# Designing a nanobody against a DUF1883 protein

The target is the DUF1883 domain-containing protein from Achromobacter sp. AONIH1.

Target sequence: MDFLHKREYLHEGDVVVVDCSHRCNIWVTNDTNFSNYKNGRQYRGYGGGYTQLPARIPIPSTGYWNITLDLGGGSANIRHSIQILKA

Starting nanobody, numbered sequentially along its chain: QVQLQESGGGTVQPGGSLKLSCSAAPESFGNINTMGWFRQAPGQEREFVAGINRLDDRTYYADSVKGRFTISRDNAMNAVYLQMNSVKAEDTAVYYCAASFRPLLRPRASSFGYWGQGTQVTVSS

A model of the two together, with the target as the first chain:
């Protein structure tokens, strides 16, 4: 599996807090952009590459969001945590 | 949208060499995280041949071509190349260039979002 993925129903103002044992890319996307990500198409989302952890990503609107962690094409066993801070 | 343009296909004798090229527009090329080559012979499924990652130039090869084919990247020409050496009759196929905006650990066809039109390679026996 090239990435870790969790789909969550979140509310505007919630904050996704991600910690990871390695430098990783963290994306928060809607369903359409997650599909684009999974299939290698151009995608948009909130996040990116984080060197300072834990990362904090605010949720801009209520709905389903996809939280994705990857190593930017690298390979390693990663330890991670995903927490949701309710608004 | 990403448009990929292949070139370099043709007829080659067994044991010979051929070089395929795949280019993209400059604004697309710099954002593509993985590029690769797939091939499809008549009546068969498209199979992976070779791939290269943008960030570290890490390369991947199918076992059937390892040691004979080399993939490379040329940022100045906004292109990747497939050098095919010691070609065999089994290498006869349409070769497709493919691109993914996602960094890939194991390149699979379903993980590539953009494809070229294909270029025919024929190894005449």
């Amino acid at each position: 599996m090239d990435f870790l993925h969790k789909r969550e129903y979140l509310h505007e103002g919630d904050v996704v807090v991600v910690d990871c044992s390695h430098r990783c890319n963290i994306w928060v996307t809607n369903d359409t952009n997650f599909s684009n990500y999974k299939n290698g198409r151009q995608y948009r989302g909130y996040g990116g590459g984080y060197t300072q952890l834990p990362a904090r990503i605010p949720i801009p609107s209520t709905g389903y969001w996809n939280i994705t962690l990857d190593l930017g094409g690298g390979s390693a066993n990663i330890r991670h945590s995903i927490q949701i801070l309710k608004a | 949208q990403v448009q990929l343009q292949e070139s370099g296909g043709g007829t080659v004798q067994p044991g010979g060499s051929l070089k395929l090229s795949c280019s993209a527009a400059p604004e697309s090329f710099g954002n593509i995280n993985t590029m690769g080559w797939f091939r499809q012979a008549p009546g068969q499924e498209r199979e992976f041949v070779a791939g290269i990652n943008r960030l570290d130039d890490r390369t991947y090869y199918a076992d059937s071509v390892k040691g004979r084919f080399t993939i490379s990247r040329d940022n100045a020409m906004n292109a990747v190349y497939l050098q095919m050496n010691s070609v065999k009759a089994e290498d006869t196929a349409v070769y497709y260039c493919a691109a993914s905006f996602r960094p890939l650990l194991r390149p699979r066809a379903s993980s590539f979002g953009y494809w070229g039109q294909g270029t025919q390679v024929t190894v005449s026996s």

All structures and binding outcomes here are computed rather than measured.

## Round 1: F101H and L104K

What happens when the starting nanobody, our first baseline, takes F101H and L104K in its CDR3 loop?

Prediction: The pair ranks far lower, with no reliable binding pose. In the baseline, binder F101 lies against target R41 and Q42 and shares a backbone hydrogen bond with target G40, while binder L104 only grazes the target. Both mutations put polar side chains in place of hydrophobic ones, and either could be responsible.

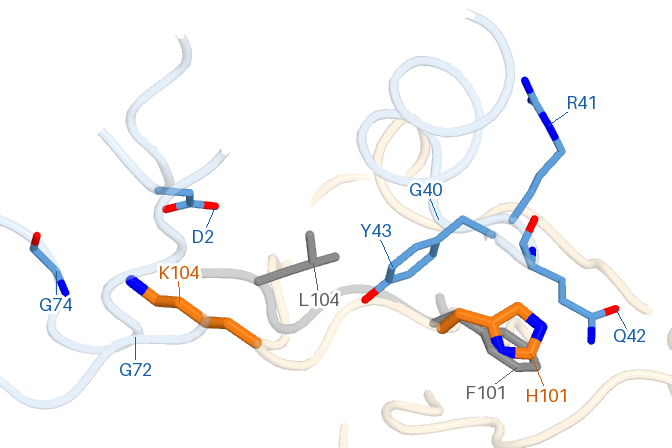
F101H and L104K near target D2, G40, R41 and Q42, with old side chains gray, new ones orange and target residues blue. These views use one predicted model apiece and draw its polar contacts as dashes; the text counts only contacts that most of the models share.

## Round 2: R102W

How does R102W in CDR3 affect the design?

Prediction: It is predicted to be highly damaging. Binder R102 forms a salt bridge with target D2 and rests against target F3, Y37 and K38. With tryptophan, the nanobody cannot be placed confidently, plausibly because a rigid, uncharged ring cannot pair with the aspartate.

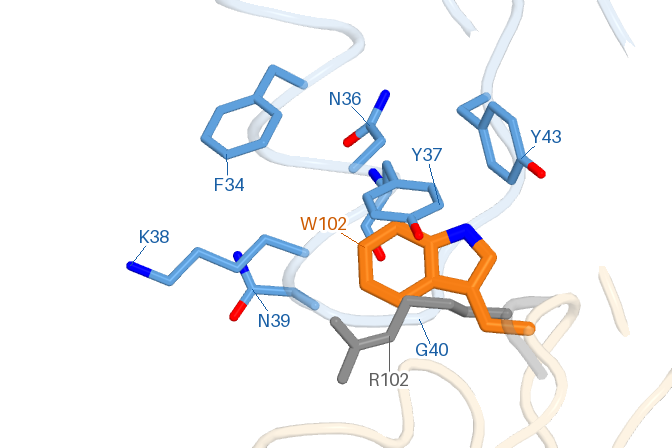
R102W laid onto the baseline pose, beside target Y37, K38 and N39.

## Round 3: Y114M

What follows from Y114M, at the end of CDR3?

Prediction: This mutation is predicted to weaken binding greatly. Binder Y114 lies against target R41 and hydrogen bonds to the backbone of target Q42. Methionine has neither a flat ring to set against arginine nor a hydroxyl, which may explain why no dependable pose emerges.

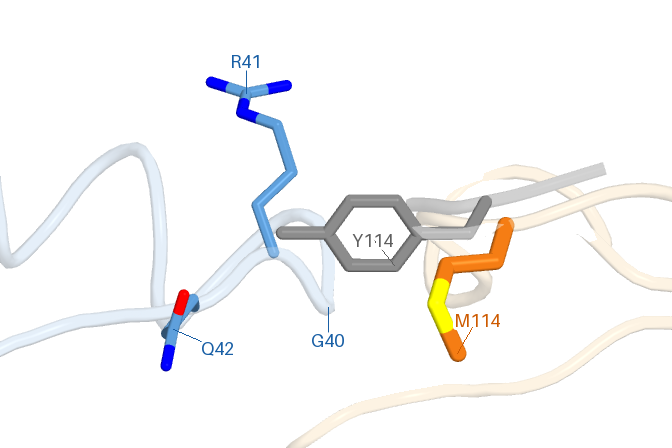
Y114M beside target G40, R41 and Q42.

## Round 4: Y60H and R106H

What do two histidines do, Y60H in CDR2 and R106H in CDR3?

Prediction: The design ranks higher and becomes the baseline. Binder R106 only brushes target D2, whereas H106 hydrogen bonds to it through its own backbone. Binder Y60 grazes target G73, and H60 has no lasting contact.

Other hydrogen bonds appear, from the binder's L105 backbone to target D2 and from binder R58 to the backbone of target G73. The loops may be settling more closely, though neither mutation can take the credit alone.

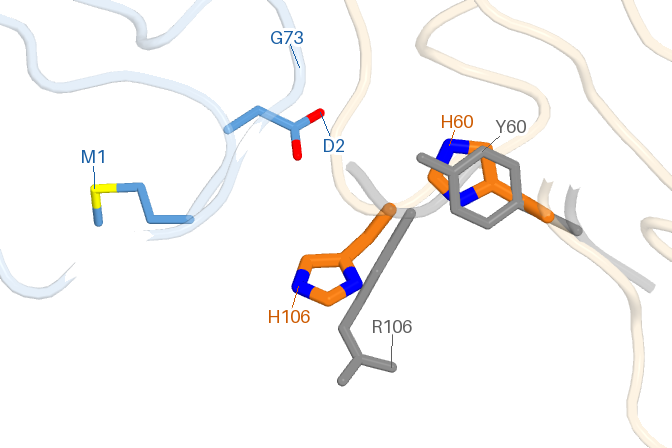
R106H and Y60H with target M1, D2 and G73.

## Round 5: L104I

Does L104I, an exchange of isomers in CDR3, matter?

Prediction: It is predicted to be strongly beneficial and joins the baseline. Like leucine, binder I104 only skims target D2 and G73, so its own contacts do not explain the gain. Nearby, binder H106 gains a hydrogen bond to the backbone of target M1. Isoleucine branches closer to the main chain and may favor a useful loop shape.

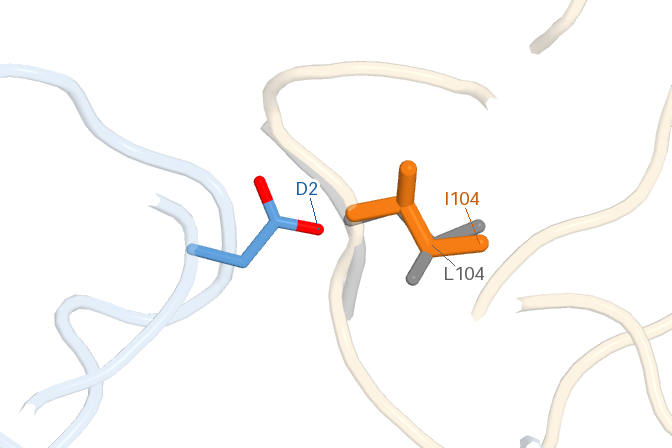
L104I beside target D2.

## Round 6: H106R and G113A

How does the baseline respond to H106R and G113A, both in CDR3?

Prediction: The variant ranks far lower. Binder R106 keeps the backbone hydrogen bond to target D2 but loses histidine's contacts with target M1. Binder G113 has a backbone-to-backbone hydrogen bond with target N39, which A113 gives up as it presses against target G40 and R41. Either loss could matter.

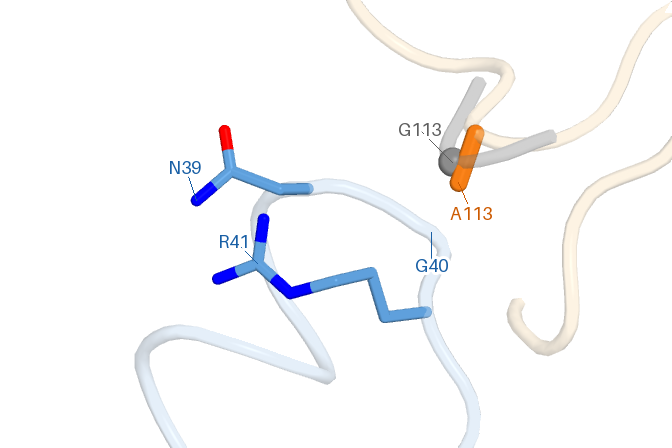
G113A beside target N39, G40 and R41.

## Round 7: N53T and G113A

What if G113A comes with N53T in CDR2?

Prediction: This pair is predicted to be highly deleterious. Binder N53 grazes target G72 and G73, while T53 sits against G73. Binder L55 now meets target G72, but binder R58 loses its hydrogen bond to target G73.

Binder A113 again trades the bond to target N39 for contact with G40 and R41. G113A is never isolated, but the repetition suggests that even a methyl group disturbs this close approach of backbones.

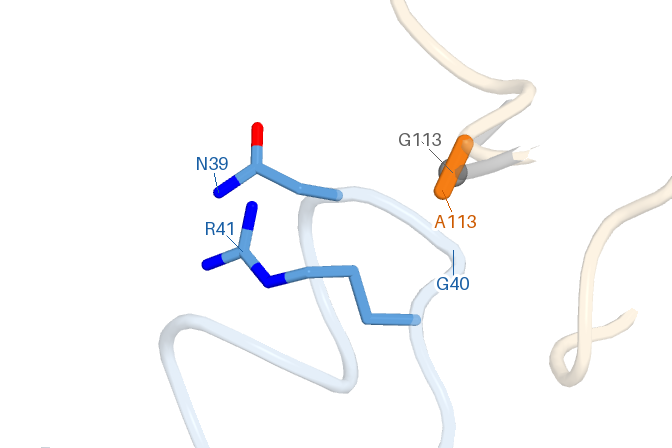
G113A with target N39, G40 and R41.

## Round 8: L105A

What is the effect of shortening a CDR3 side chain with L105A?

Prediction: The mutation is predicted to be neutral, and the baseline stays. Binder A105 loses leucine's contact with target S75 but still touches target D2 and keeps its backbone hydrogen bond to it. The main chain seems to do the useful work here.

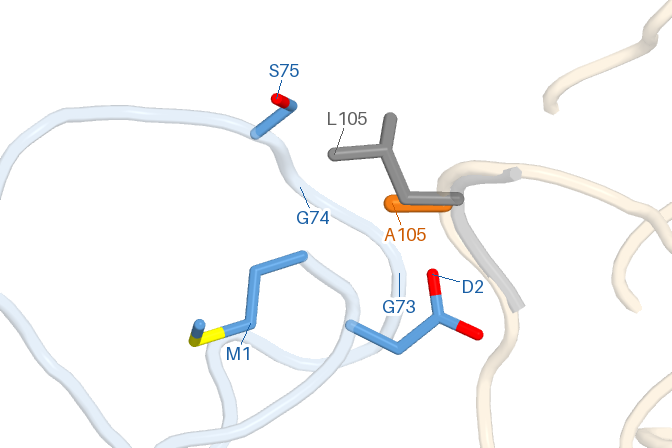
L105A near target D2, G74 and S75.

## Round 9: I104E and H106I

Where do I104E and H106I in CDR3 leave the design?

Prediction: It ranks far lower, and the pose shifts. Binder E104 rests on target G72, in place of isoleucine's light contacts. Binder I106 touches target D2 but lacks histidine's hydrogen bonds to M1 and D2.

Binder R102 gains a salt bridge with target D70, leaves target F3 and swaps its bond to the backbone of target Y37 for another with that residue. Binder R58 loses its bond to target G73. The new salt bridge apparently cannot make up for the rearrangement.

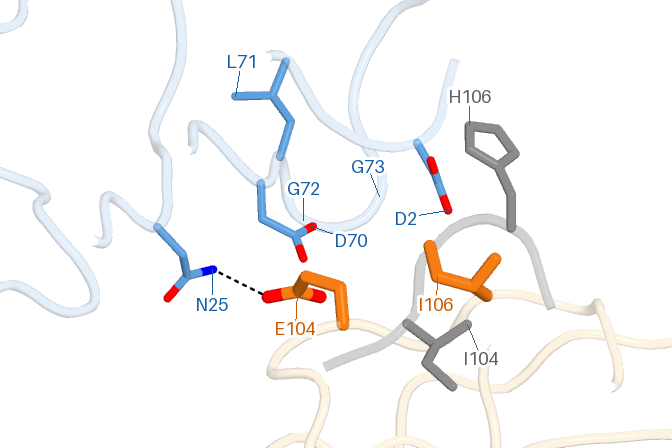
H106I and I104E, with the old binder laid onto the new pose, near target D2, D70 and G72.

## Round 10: R102F

What does R102F do in the middle of CDR3?

Prediction: Binding is predicted to weaken sharply, and no trustworthy pose is found. In this baseline, binder R102 adds hydrogen bonds to the backbone of target Y37 and K38 to its salt bridge with D2. Phenylalanine's side chain can supply none of these, a likely reason for the drop.

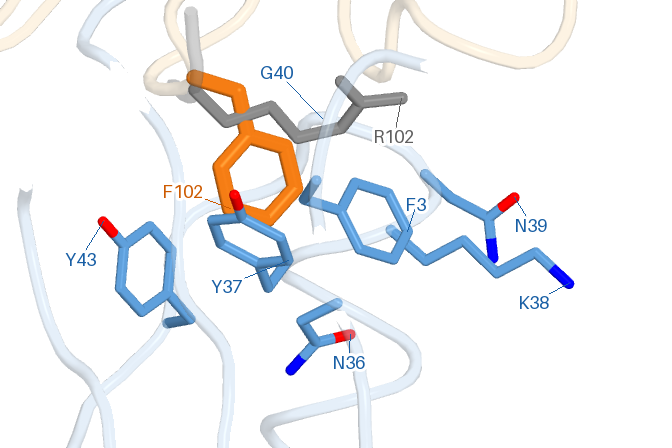
R102F laid onto the baseline pose, near target F3, Y37 and K38.

## Round 11: R58S, I104A and H106R

How does R58S in CDR2 combine with I104A and H106R in CDR3?

Prediction: Together they rank lower. Binder S58 lacks arginine's hydrogen bond to target G73 and merely brushes G74. Binder A104 grazes only target D2, and binder R106 has faint contact with target M1 and D2 where histidine has hydrogen bonds. Binder N33 gains a bond to the backbone of target G72, seemingly too little to compensate.

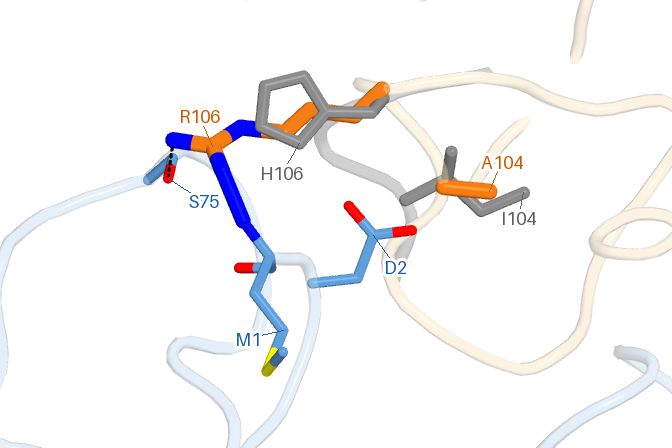
H106R and I104A near target M1, D2 and S75.

## Round 12: R102K and H106S

What comes of pairing R102K with H106S in CDR3?

Prediction: The pair is predicted to be very damaging. Binder K102 retains the salt bridge with target D2, but loses the contact with target F3 and the hydrogen bonds to the Y37 and K38 backbone. Binder S106 keeps its backbone bond to target D2 and loses M1. Positive charge alone may be insufficient at 102, although H106S could share the blame.

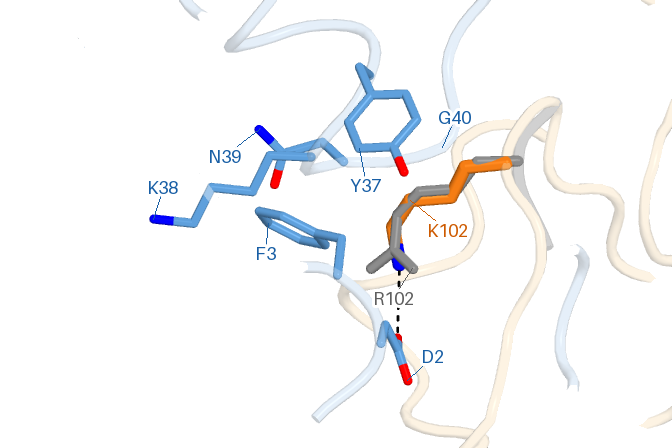
R102K among target D2, F3, Y37 and K38.

## Round 13: S110I and F112R

How do the CDR3 mutations S110I and F112R fare?

Prediction: They rank far lower, with no convincing placement on the target. Binder S110 only skims target K38 and N39, and binder F112 skims N39, so direct contacts explain little. Added bulk at 110 or a charge at 112 might disrupt the loop's own fold.

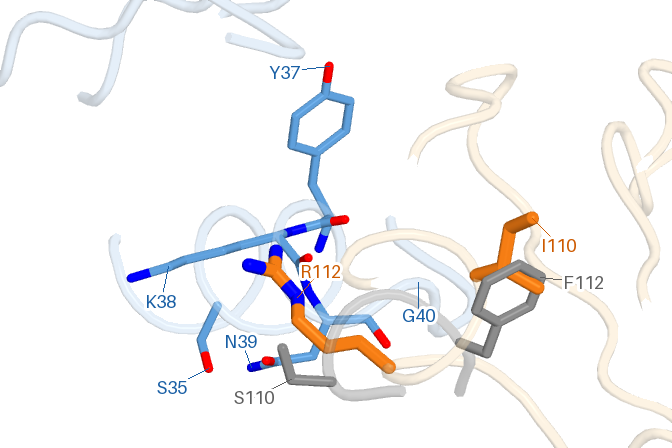
S110I and F112R laid onto the baseline pose, near target K38 and N39.

## Round 14: F101Y and H106G

What happens with F101Y and H106G together in CDR3?

Prediction: They are predicted to weaken binding substantially. Binder Y101 preserves phenylalanine's backbone bond with target G40 and its contacts with R41, Q42 and Y43. Binder G106 loses the hydrogen bonds to target M1 and D2. That points toward the glycine, which may also loosen the loop.

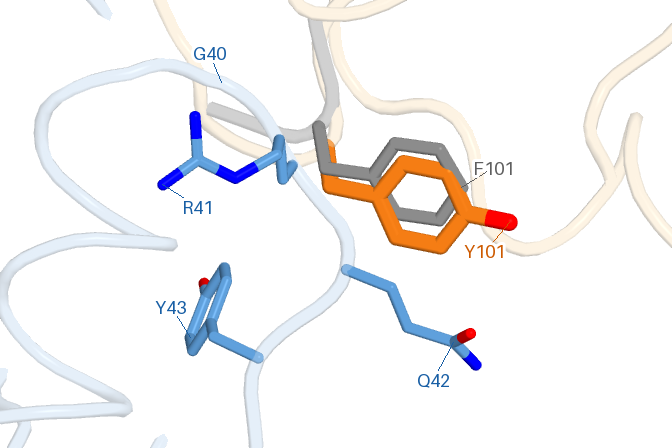
F101Y beside target G40, R41, Q42 and Y43.

## Round 15: D56G, L105A and P107F

What results from D56G in CDR2 with L105A and P107F in CDR3?

Prediction: The combination is predicted to be advantageous, and all three enter the baseline. Binder A105 holds on to target D2 and gives up S75, as it does alone. Binder positions 56 and 107 have no persistent target contact before or after, so the contacts leave the gain unexplained. Adding glycine and removing proline might let the loops adjust.

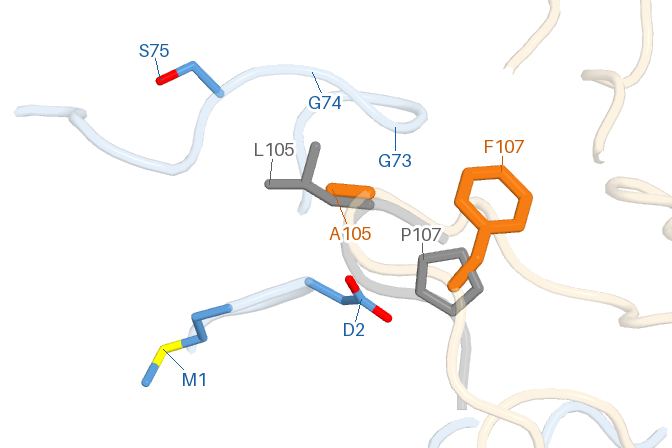
L105A and P107F near target M1, D2 and S75.

## Round 16: F101Y

What does F101Y do by itself?

Prediction: It is predicted to be tolerated, ranking about level, and the baseline keeps phenylalanine. Either ring lies against target R41, Q42 and Y43, with the backbone bond to target G40 intact. This supports H106G as the cause of the drop in round 14, although the baseline has since changed.

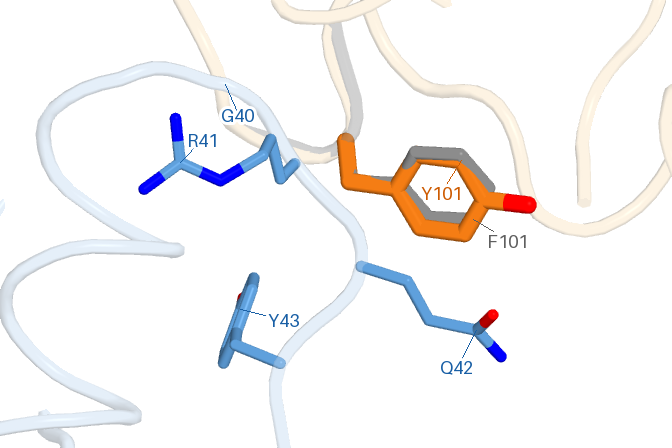
F101Y with target G40, R41, Q42 and Y43.

## Round 17: R102Y and A105S

How does CDR3 take R102Y together with A105S?

Prediction: The pair is predicted to be severely deleterious, leaving the pose uncertain. Tyrosine cannot reproduce binder R102's salt bridge with target D2, while serine could in principle keep binder A105's backbone bond to that residue. Given the other aromatic replacements at 102, R102Y is the likelier cause.

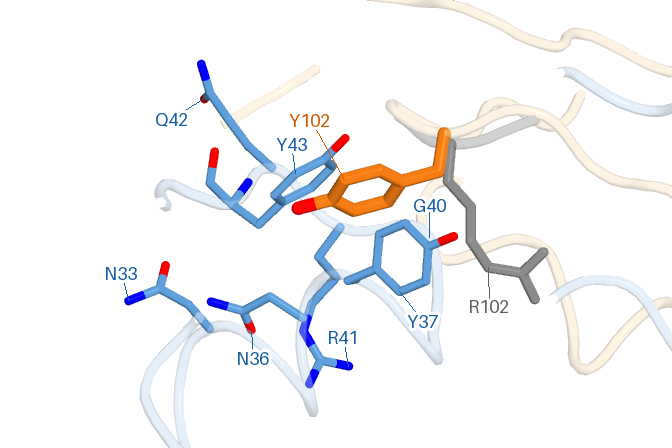
R102Y laid onto the baseline pose, near target Y37, G40 and Y43.

## Round 18: H106R

What does H106R do alone?

Prediction: It is predicted to be neutral, and the baseline keeps histidine. Binder R106 loses the contacts with target M1 but retains the backbone hydrogen bond to target D2. The M1 contacts therefore seem dispensable in this design, which adds to the suspicion of G113A in round 6 and R102K in round 12.

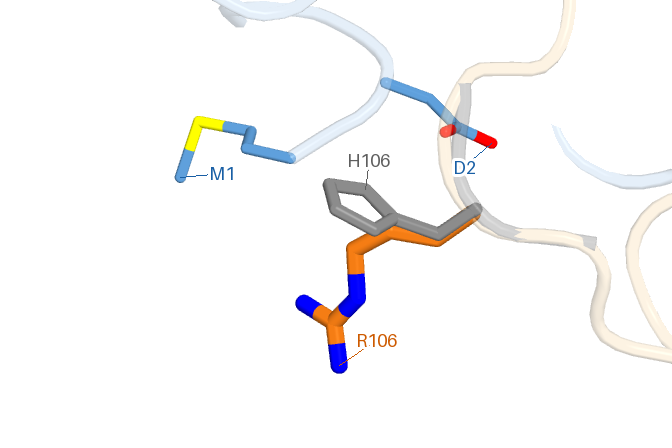
H106R beside target M1 and D2.

## The best design and what the target favors

The best design comes from round 15. It carries D56G, Y60H, L104I, L105A, R106H and P107F, ranks far higher than the start and has a confidently predicted interface.

Final sequence: QVQLQESGGGTVQPGGSLKLSCSAAPESFGNINTMGWFRQAPGQEREFVAGINRLGDRTHYADSVKGRFTISRDNAMNAVYLQMNSVKAEDTAVYYCAASFRPIAHFRASSFGYWGQGTQVTVSS

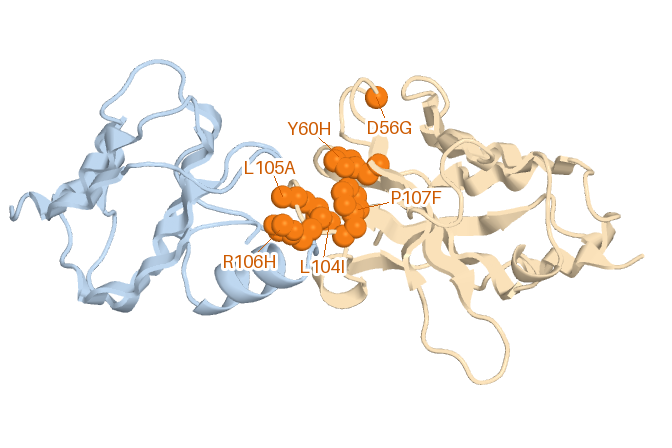
The whole final complex, with the target pale blue, the binder pale orange and side chains that differ from the start as orange spheres.

The predictions favor an interface carried by CDR3 and centered on arginine at binder 102, which pairs with target D2 while hydrogen bonding to the backbone of target Y37 and K38. Beside target R41 they favor aromatic rings: phenylalanine or tyrosine at binder 101 and tyrosine at 114. Binder P103 rests on target D70 and G72, and binder R58 in CDR2 bonds to the G72 backbone, though neither is tested alone.

Much of the rest appears to depend on the binder's main chain. Glycine at 113 suits the approach to target N39, and isoleucine is favored at 104 despite its slight contact. Leucine or alanine serves at 105, and histidine or arginine at 106, provided their backbones still reach target D2.

The predictions argue against aromatics at binder 102 and methionine at 114. With less certainty, because they come paired with other mutations, they also disfavor histidine at 101, lysine at 102, a charge at 104, glycine or isoleucine at 106, S110I with F112R, and alanine at 113.